Biochemist: How does a binder grip a site made largely of glycines, serines and charged side chains, with so little greasy surface to bury? The target is the BRCT domain of DNA ligase from Geobacillus kaustophilus, and the binder is a 68-residue minibinder.

Target sequence: PADSAFAGKTVVLTGKLASMSRNEAKEEIERLGGRVTGSVSRSTDLVIAGEDAGSKLEKAQQLGIEIWDESRFLQEINRGKR

Starting binder: SYLEEARESNETTQRQYREARREYYEVRNSPDGRSPEGQRLLRRIERRMENYEQDMREFREEMRRRAQ

Predicted structure:
Amino acid sequence: PADSAFAGKTVVLTGKLASMSRNEAKEEIERLGGRVTGSVSRSTDLVIAGEDAGSKLEKAQQLGIEIWDESRFLQEINRGKR
Amino acid sequence: SYLEEARESNETTQRQYREARREYYEVRNSPDGRSPEGQRLLRRIERRMENYEQDMREFREEMRRRAQ
């Protein structure tokens, strides 16, 4: 947990993930030390954007928040399982 | 100011949902809605609406938790 890409980070999920539900993604992020919130703010460290994302992605872009697609998300949760 | 930002974001999502719903019916009610391209567009709009609904649901759940 402490050495994962998610440790200590505030993360927001948006859009449709092909591999899992948002709830499943939230559980993985929390298991790896992250915190998931429902809305993007200046305190958000990372947004995971699936297909057809909406206003949360737009806000992240406006605030300059780091954004990952699903492929990057899956890559990082697999590293965290070690 | 997180709560203020969250409320503003949810209002934007509500507006996007209403716009998507109007677009859906405009396409469905047009002759183009019966074509394969029209059907793919309708499905994409439906997925956007579902994502917006989930965003709004998550907002309501978070507000409920913070009110406790």

Structural biologist: Its two helices pair with the target's charges and hydrogen-bond to exposed backbone. The structures and binding effects are all computed, not measured, and may be mistaken.

Biochemist: What comes of Q16->R in helix 1 with R48->K in helix 2?

Structural biologist: The design ranks higher than the start, so both are kept. Binder Q16 hydrogen-bonds to target E58 and the backbone of target S55; arginine trades these for a salt bridge to that glutamate. Position 48 rests against target D52 either way. The new charge pair may explain the gain, though neither substitution is tested alone.

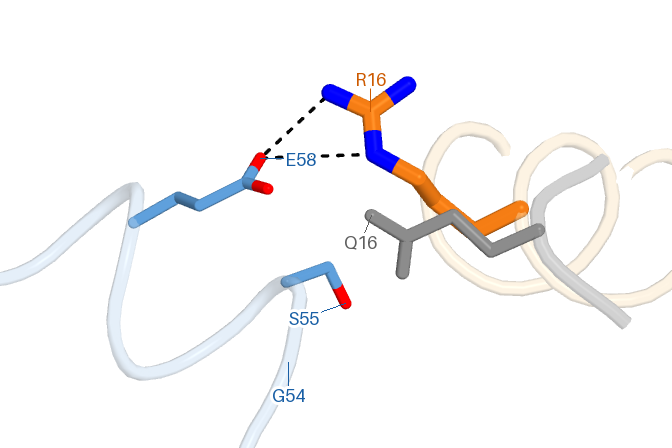
Q16->R near target G54, S55 and E58, with the old side chain gray, the new one orange and target residues blue. Throughout, dashed lines are the polar contacts of just the one model drawn; some don't hold up in repeat predictions, and the text doesn't count them.

Biochemist: And Y2->N, T13->A and Q54->Y on top of that?

Structural biologist: That ranks far lower, with no reliable bound arrangement. In the best design so far, binder Y2 lies across target T37, S39 and S41 and bonds to the S39 backbone. Binder T13 hydrogen-bonds to target S55, and binder Q54 leans on target R22. Losing the ring or the threonine hydroxyl could be costly, but the effects cannot be separated.

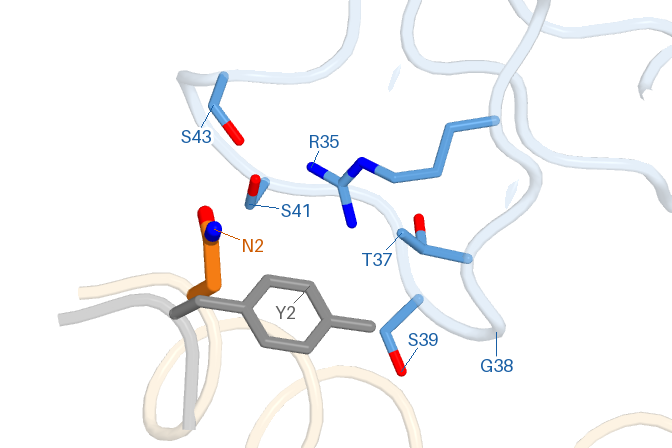
Y2->N overlaid on the earlier pose, near target T37, S39 and S41.

Biochemist: What about R16->H, N51->E and D55->Y?

Structural biologist: Together they are predicted to be severely damaging, and the binder's placement becomes uncertain. Binder D55 normally bridges target R22 and K56, which needs a charge that tyrosine lacks. Binder N51 bonds to the backbone of target E51 and D52, where glutamate would probably be repelled. Histidine may also weaken the pairing with target E58.

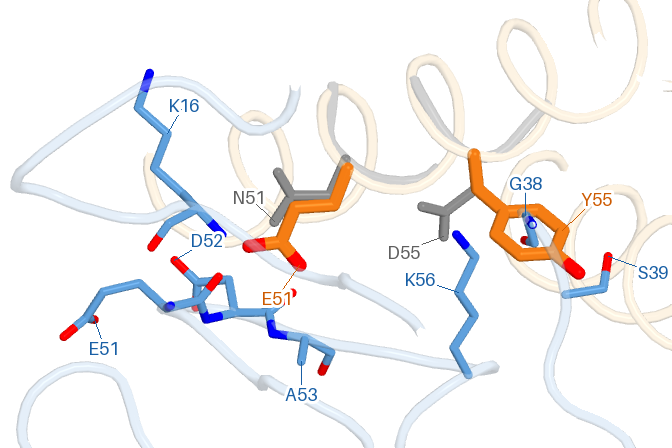
D55->Y and N51->E overlaid on the earlier pose, near target E51, D52 and K56.

Biochemist: How does F59->W fare alone?

Structural biologist: It ranks lower. Either ring, on helix 2, only grazes the target around S39. With tryptophan, however, binder Y2 loses its contact with target T37 and its bond to target S39, and binder E62 loses its bond to the backbone of target G38. The extra bulk seems to unsettle neighbouring contacts.

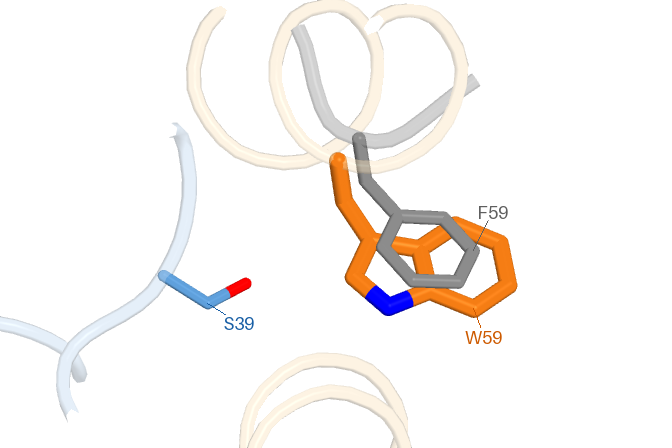
F59->W beside target S39.

Biochemist: Suppose we take Y2->K, T13->G, R16->T and R47->P?

Structural biologist: The result is far inferior by the score, and no dependable complex emerges. The tyrosine ring goes, along with the side chains that bond to target S55, E58 and D52. Glycine and proline also tend to destabilize helices, so the fold itself may suffer.

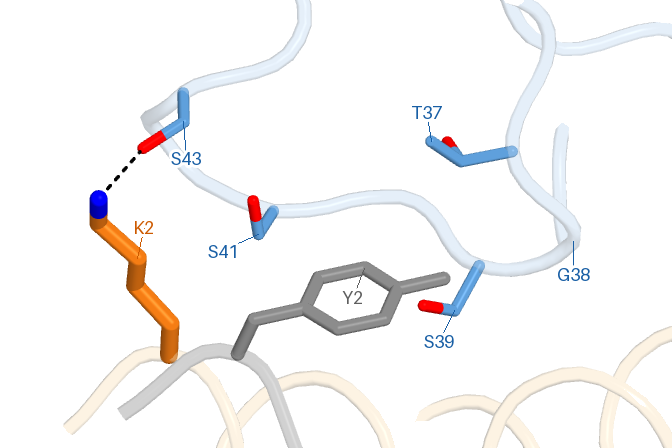
Y2->K near target T37, S39 and S41.

Biochemist: What does E5->S do?

Structural biologist: By itself, it ranks far lower. Binder E5, early in helix 1, sits against target S41 and holds target R42 through both a salt bridge and a backbone hydrogen bond. The variant has no trustworthy placement, but serine presumably lacks the reach and charge for that job.

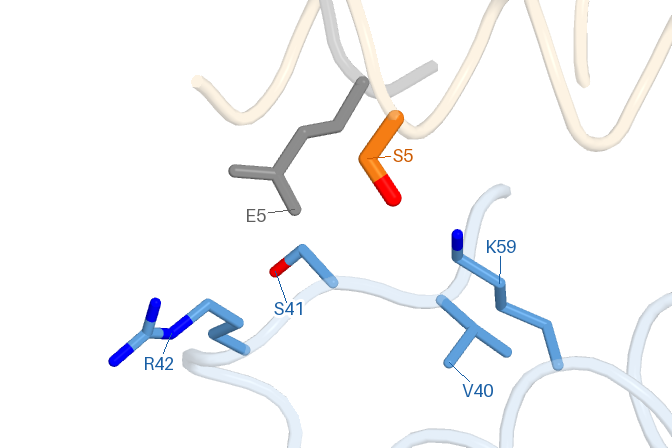
E5->S near target V40, S41 and R42.

Biochemist: And K48->M with D55->T?

Structural biologist: The pair is predicted to be highly damaging, leaving the binding mode unresolved. Methionine removes a positive charge beside target D52, and threonine cannot reproduce the aspartate's salt bridges to target R22 and K56. I suspect those bridges matter more, although this design cannot show it.

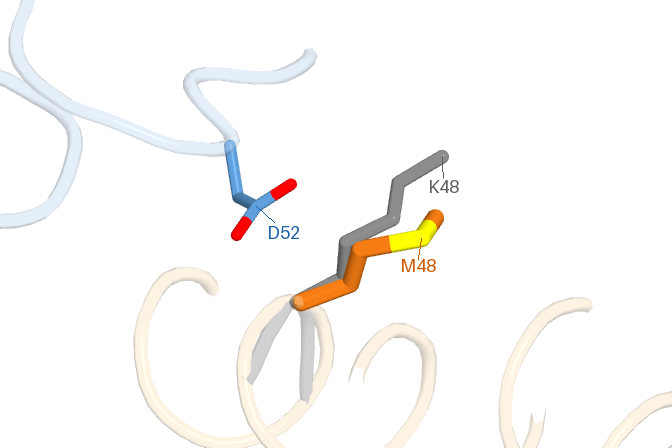
K48->M overlaid on the earlier pose, beside target D52.

Biochemist: Where do E5->Q and R44->H leave things?

Structural biologist: That design ranks lower, and its contacts cannot be read with confidence. Binder R44 only brushes target D52 beforehand. Glutamine keeps glutamate's length without its charge, so the loss fits a role for the salt bridge to target R42, though the histidine may contribute.

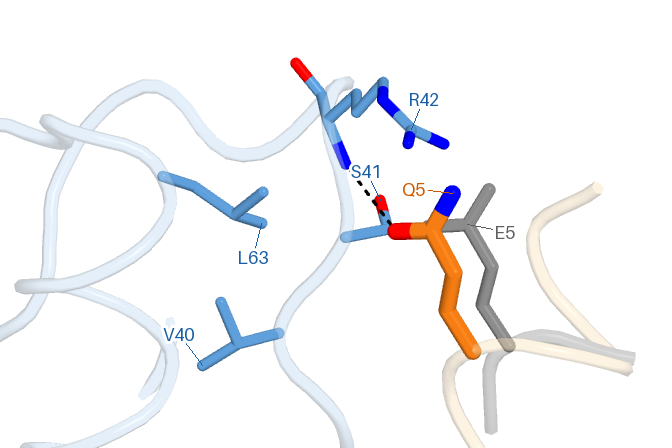
E5->Q near target V40, S41 and R42.

Biochemist: What happens with T12->L?

Structural biologist: It is predicted to be advantageous and is carried forward. Threonine, on helix 1, scarcely reaches target S55 in the preceding best design. Leucine settles against that serine, and binder Y52 now does too. The larger nonpolar side chain probably fills space at the interface.

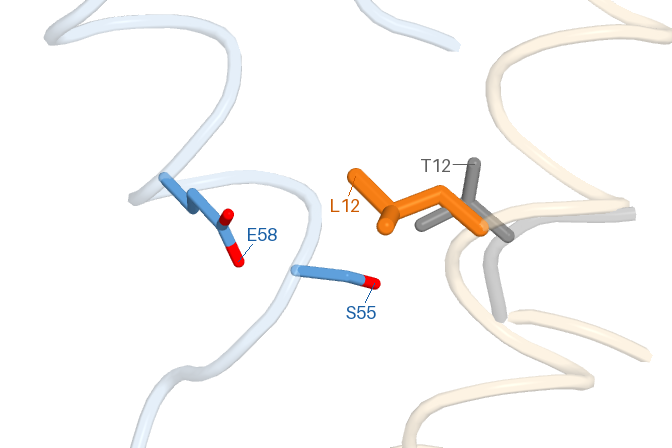
T12->L near target S55 and E58.

Biochemist: How about R44->K with D55->L?

Structural biologist: This ranks far lower, with no convincing docked structure. Binder R44 now pairs with target D52 in the best design so far, and lysine at least retains the charge. Leucine takes an acidic partner away from target R22 and K56, which seems the likelier cause.

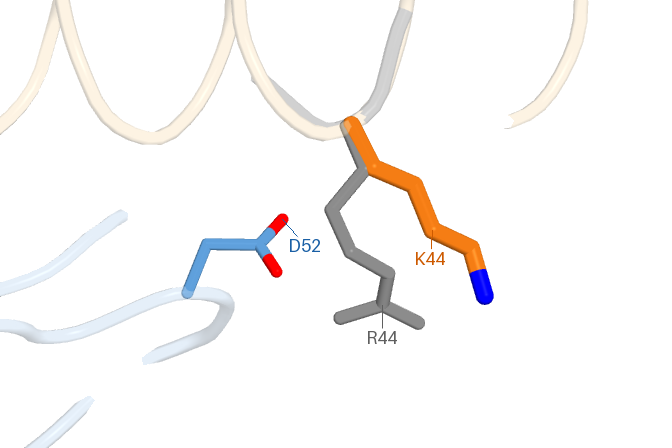
R44->K overlaid on the earlier pose, beside target D52.

Biochemist: And K48->Y?

Structural biologist: It is predicted to be tolerated, ranking about level, so lysine stays. The ring lies against target D52, which the lysine by now only skims, but the closer contact brings no evident benefit.

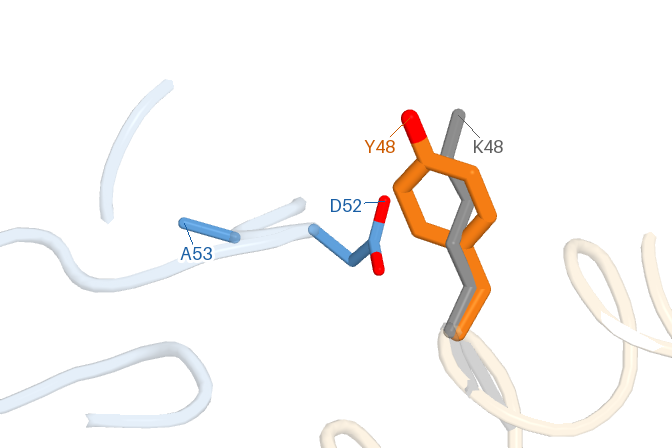
K48->Y near target D52 and A53.

Biochemist: What of R15->Q, E23->R, E50->D and M56->F?

Structural biologist: The design is superior by the score, and all four are retained. These positions, spread over both helices, make no consistent target contact before or after. The backbone of binder N51 gains a hydrogen bond to target R22, perhaps through a small shift, but no single substitution can be credited.

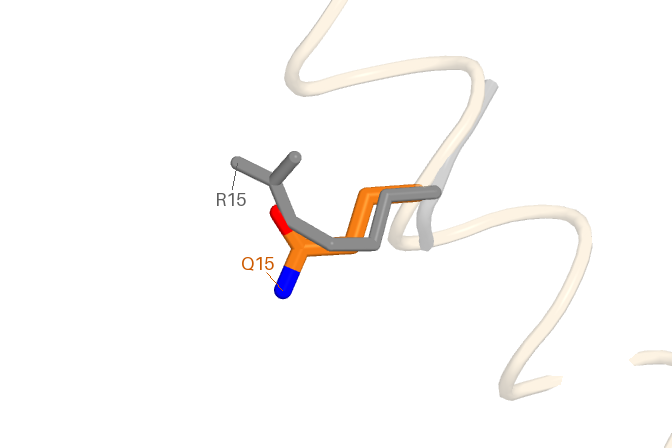
R15->Q, with no target residue close enough to draw.

Biochemist: Then T13->S, Q54->R, F59->V and E62->D?

Structural biologist: They rank far lower, and the binder cannot be placed reliably. Arginine at 54 would put a positive charge beside target R22, while aspartate at 62 may fall short of the target G38 backbone. Serine keeps a hydroxyl for target S55, and valine removes a ring near target S39. Any of these could contribute.

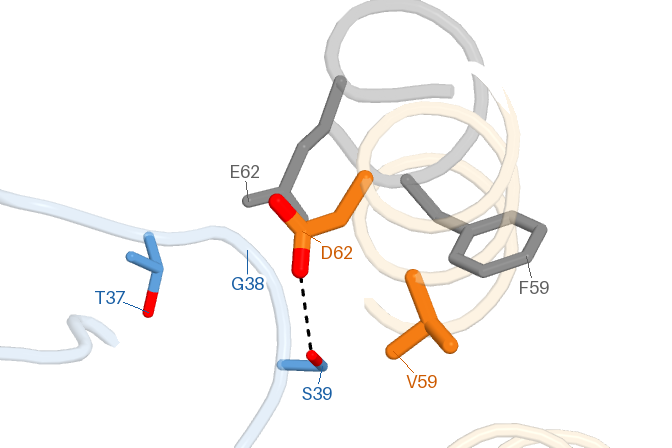
E62->D and F59->V near target T37, G38 and S39.

Biochemist: How do S9->T, R47->N, K48->H and N51->Q compare?

Structural biologist: They are far inferior by the score, despite new contacts. Binder T9 meets target K56, binder H48 bonds to the target D52 backbone, and binder Q51 bonds to target R22 and the target K16 backbone. But position 47 loses its salt bridge to target D52, and position 51 its backbone bonds to target E51 and D52. The new interactions apparently cannot replace the old.

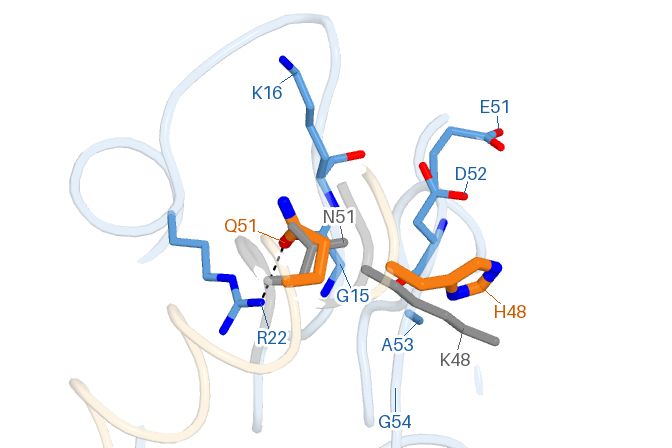
N51->Q and K48->H near target K16, R22, E51 and D52.

Biochemist: What about T13->I alone?

Structural biologist: It ranks lower. Isoleucine touches target K56 but gives up the hydrogen bond to target S55. Both side chains are beta-branched, which suggests that the hydroxyl is what suits this spot on helix 1.

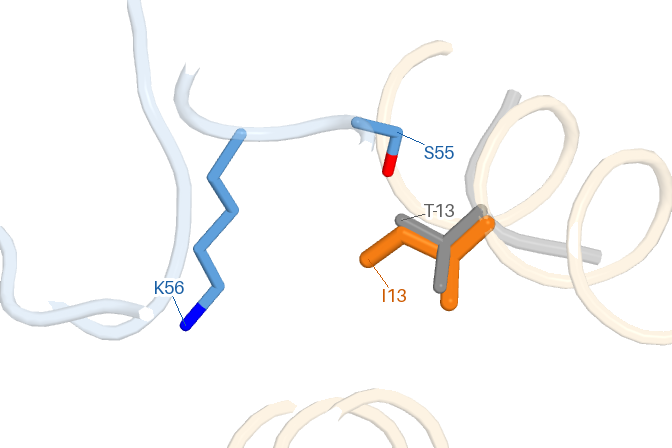
T13->I near target S55 and K56.

Biochemist: And the binder's own R22->E, with L41->E and E46->Q?

Structural biologist: They are predicted to be tolerated, with little change in rank, and are not adopted. None engages the target steadily in either form. The bond from binder N51 to target R22 disappears, suggesting that it counts for little.

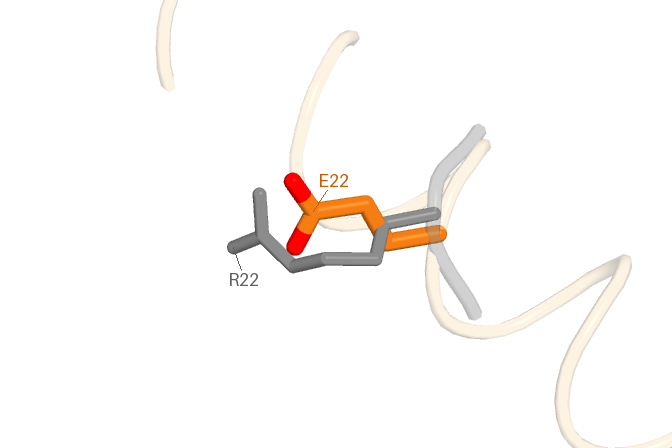
Binder R22->E, with no target residue near enough to show.

Biochemist: What does E46->Q do by itself?

Structural biologist: It ranks about the same, so glutamate remains. Neither side chain at this helix 2 position has a lasting target contact, which fits the indifference to charge.

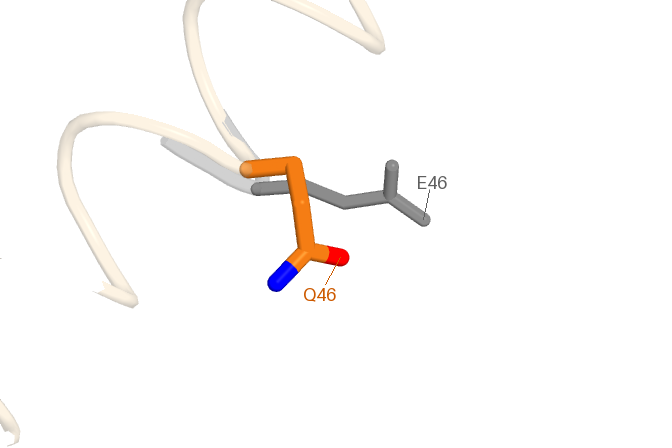
E46->Q, with no target residue within drawing range.

Biochemist: And S9->G, D32->N and R66->L?

Structural biologist: The design ranks higher, and all three are kept. Glycine gives up a faint contact with target S39 and V40. Binder positions 32, in the loop, and 66, late in helix 2, have no regular target partner before or after. The contacts do not explain this gain.

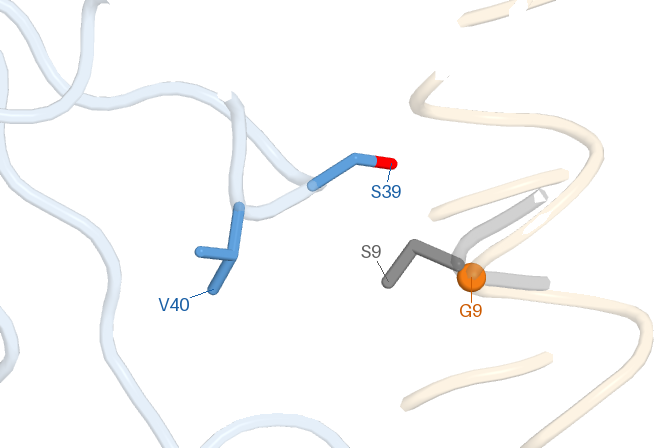
S9->G near target S39 and V40.

Biochemist: Which design is best overall?

Structural biologist: That one, which ranks far higher than the start and has a confidently predicted interface. It carries S9->G, T12->L, R15->Q, Q16->R, E23->R, D32->N, R48->K, E50->D, M56->F and R66->L.

Final binder: SYLEEAREGNELTQQRYREARRRYYEVRNSPNGRSPEGQRLLRRIERKMDNYEQDFREFREEMRRLAQ

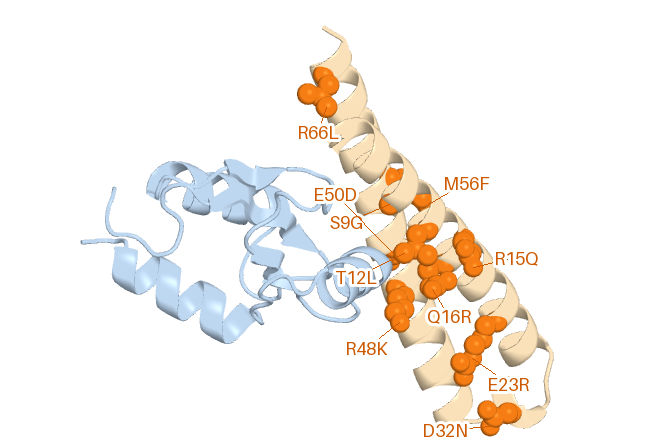
The final complex, with the target pale blue, the binder pale orange and side chains that differ from the start as orange spheres.

Biochemist: So what does this target want from a binder?

Structural biologist: On helix 1, the predictions favor glutamate at 5 for target R42, with leucine at 12 and a threonine hydroxyl at 13 for target S55. Single substitutions support each. Evidence from combined changes also points to tyrosine at 2 over target T37, S39 and S41, and arginine at 16 for target E58.

On helix 2, again from combined changes, they favor a positive charge at 47 for target D52, asparagine at 51 for the adjoining backbone, and aspartate at 55 for target R22 and K56. Binder E58 shares those basic partners and binder E62 reaches target G38, though neither is tested alone.

They argue against removing the acids at 5 and 55, making 13 nonpolar, or putting tryptophan at 59. Added packing appears most useful where it leaves the existing polar pairings intact.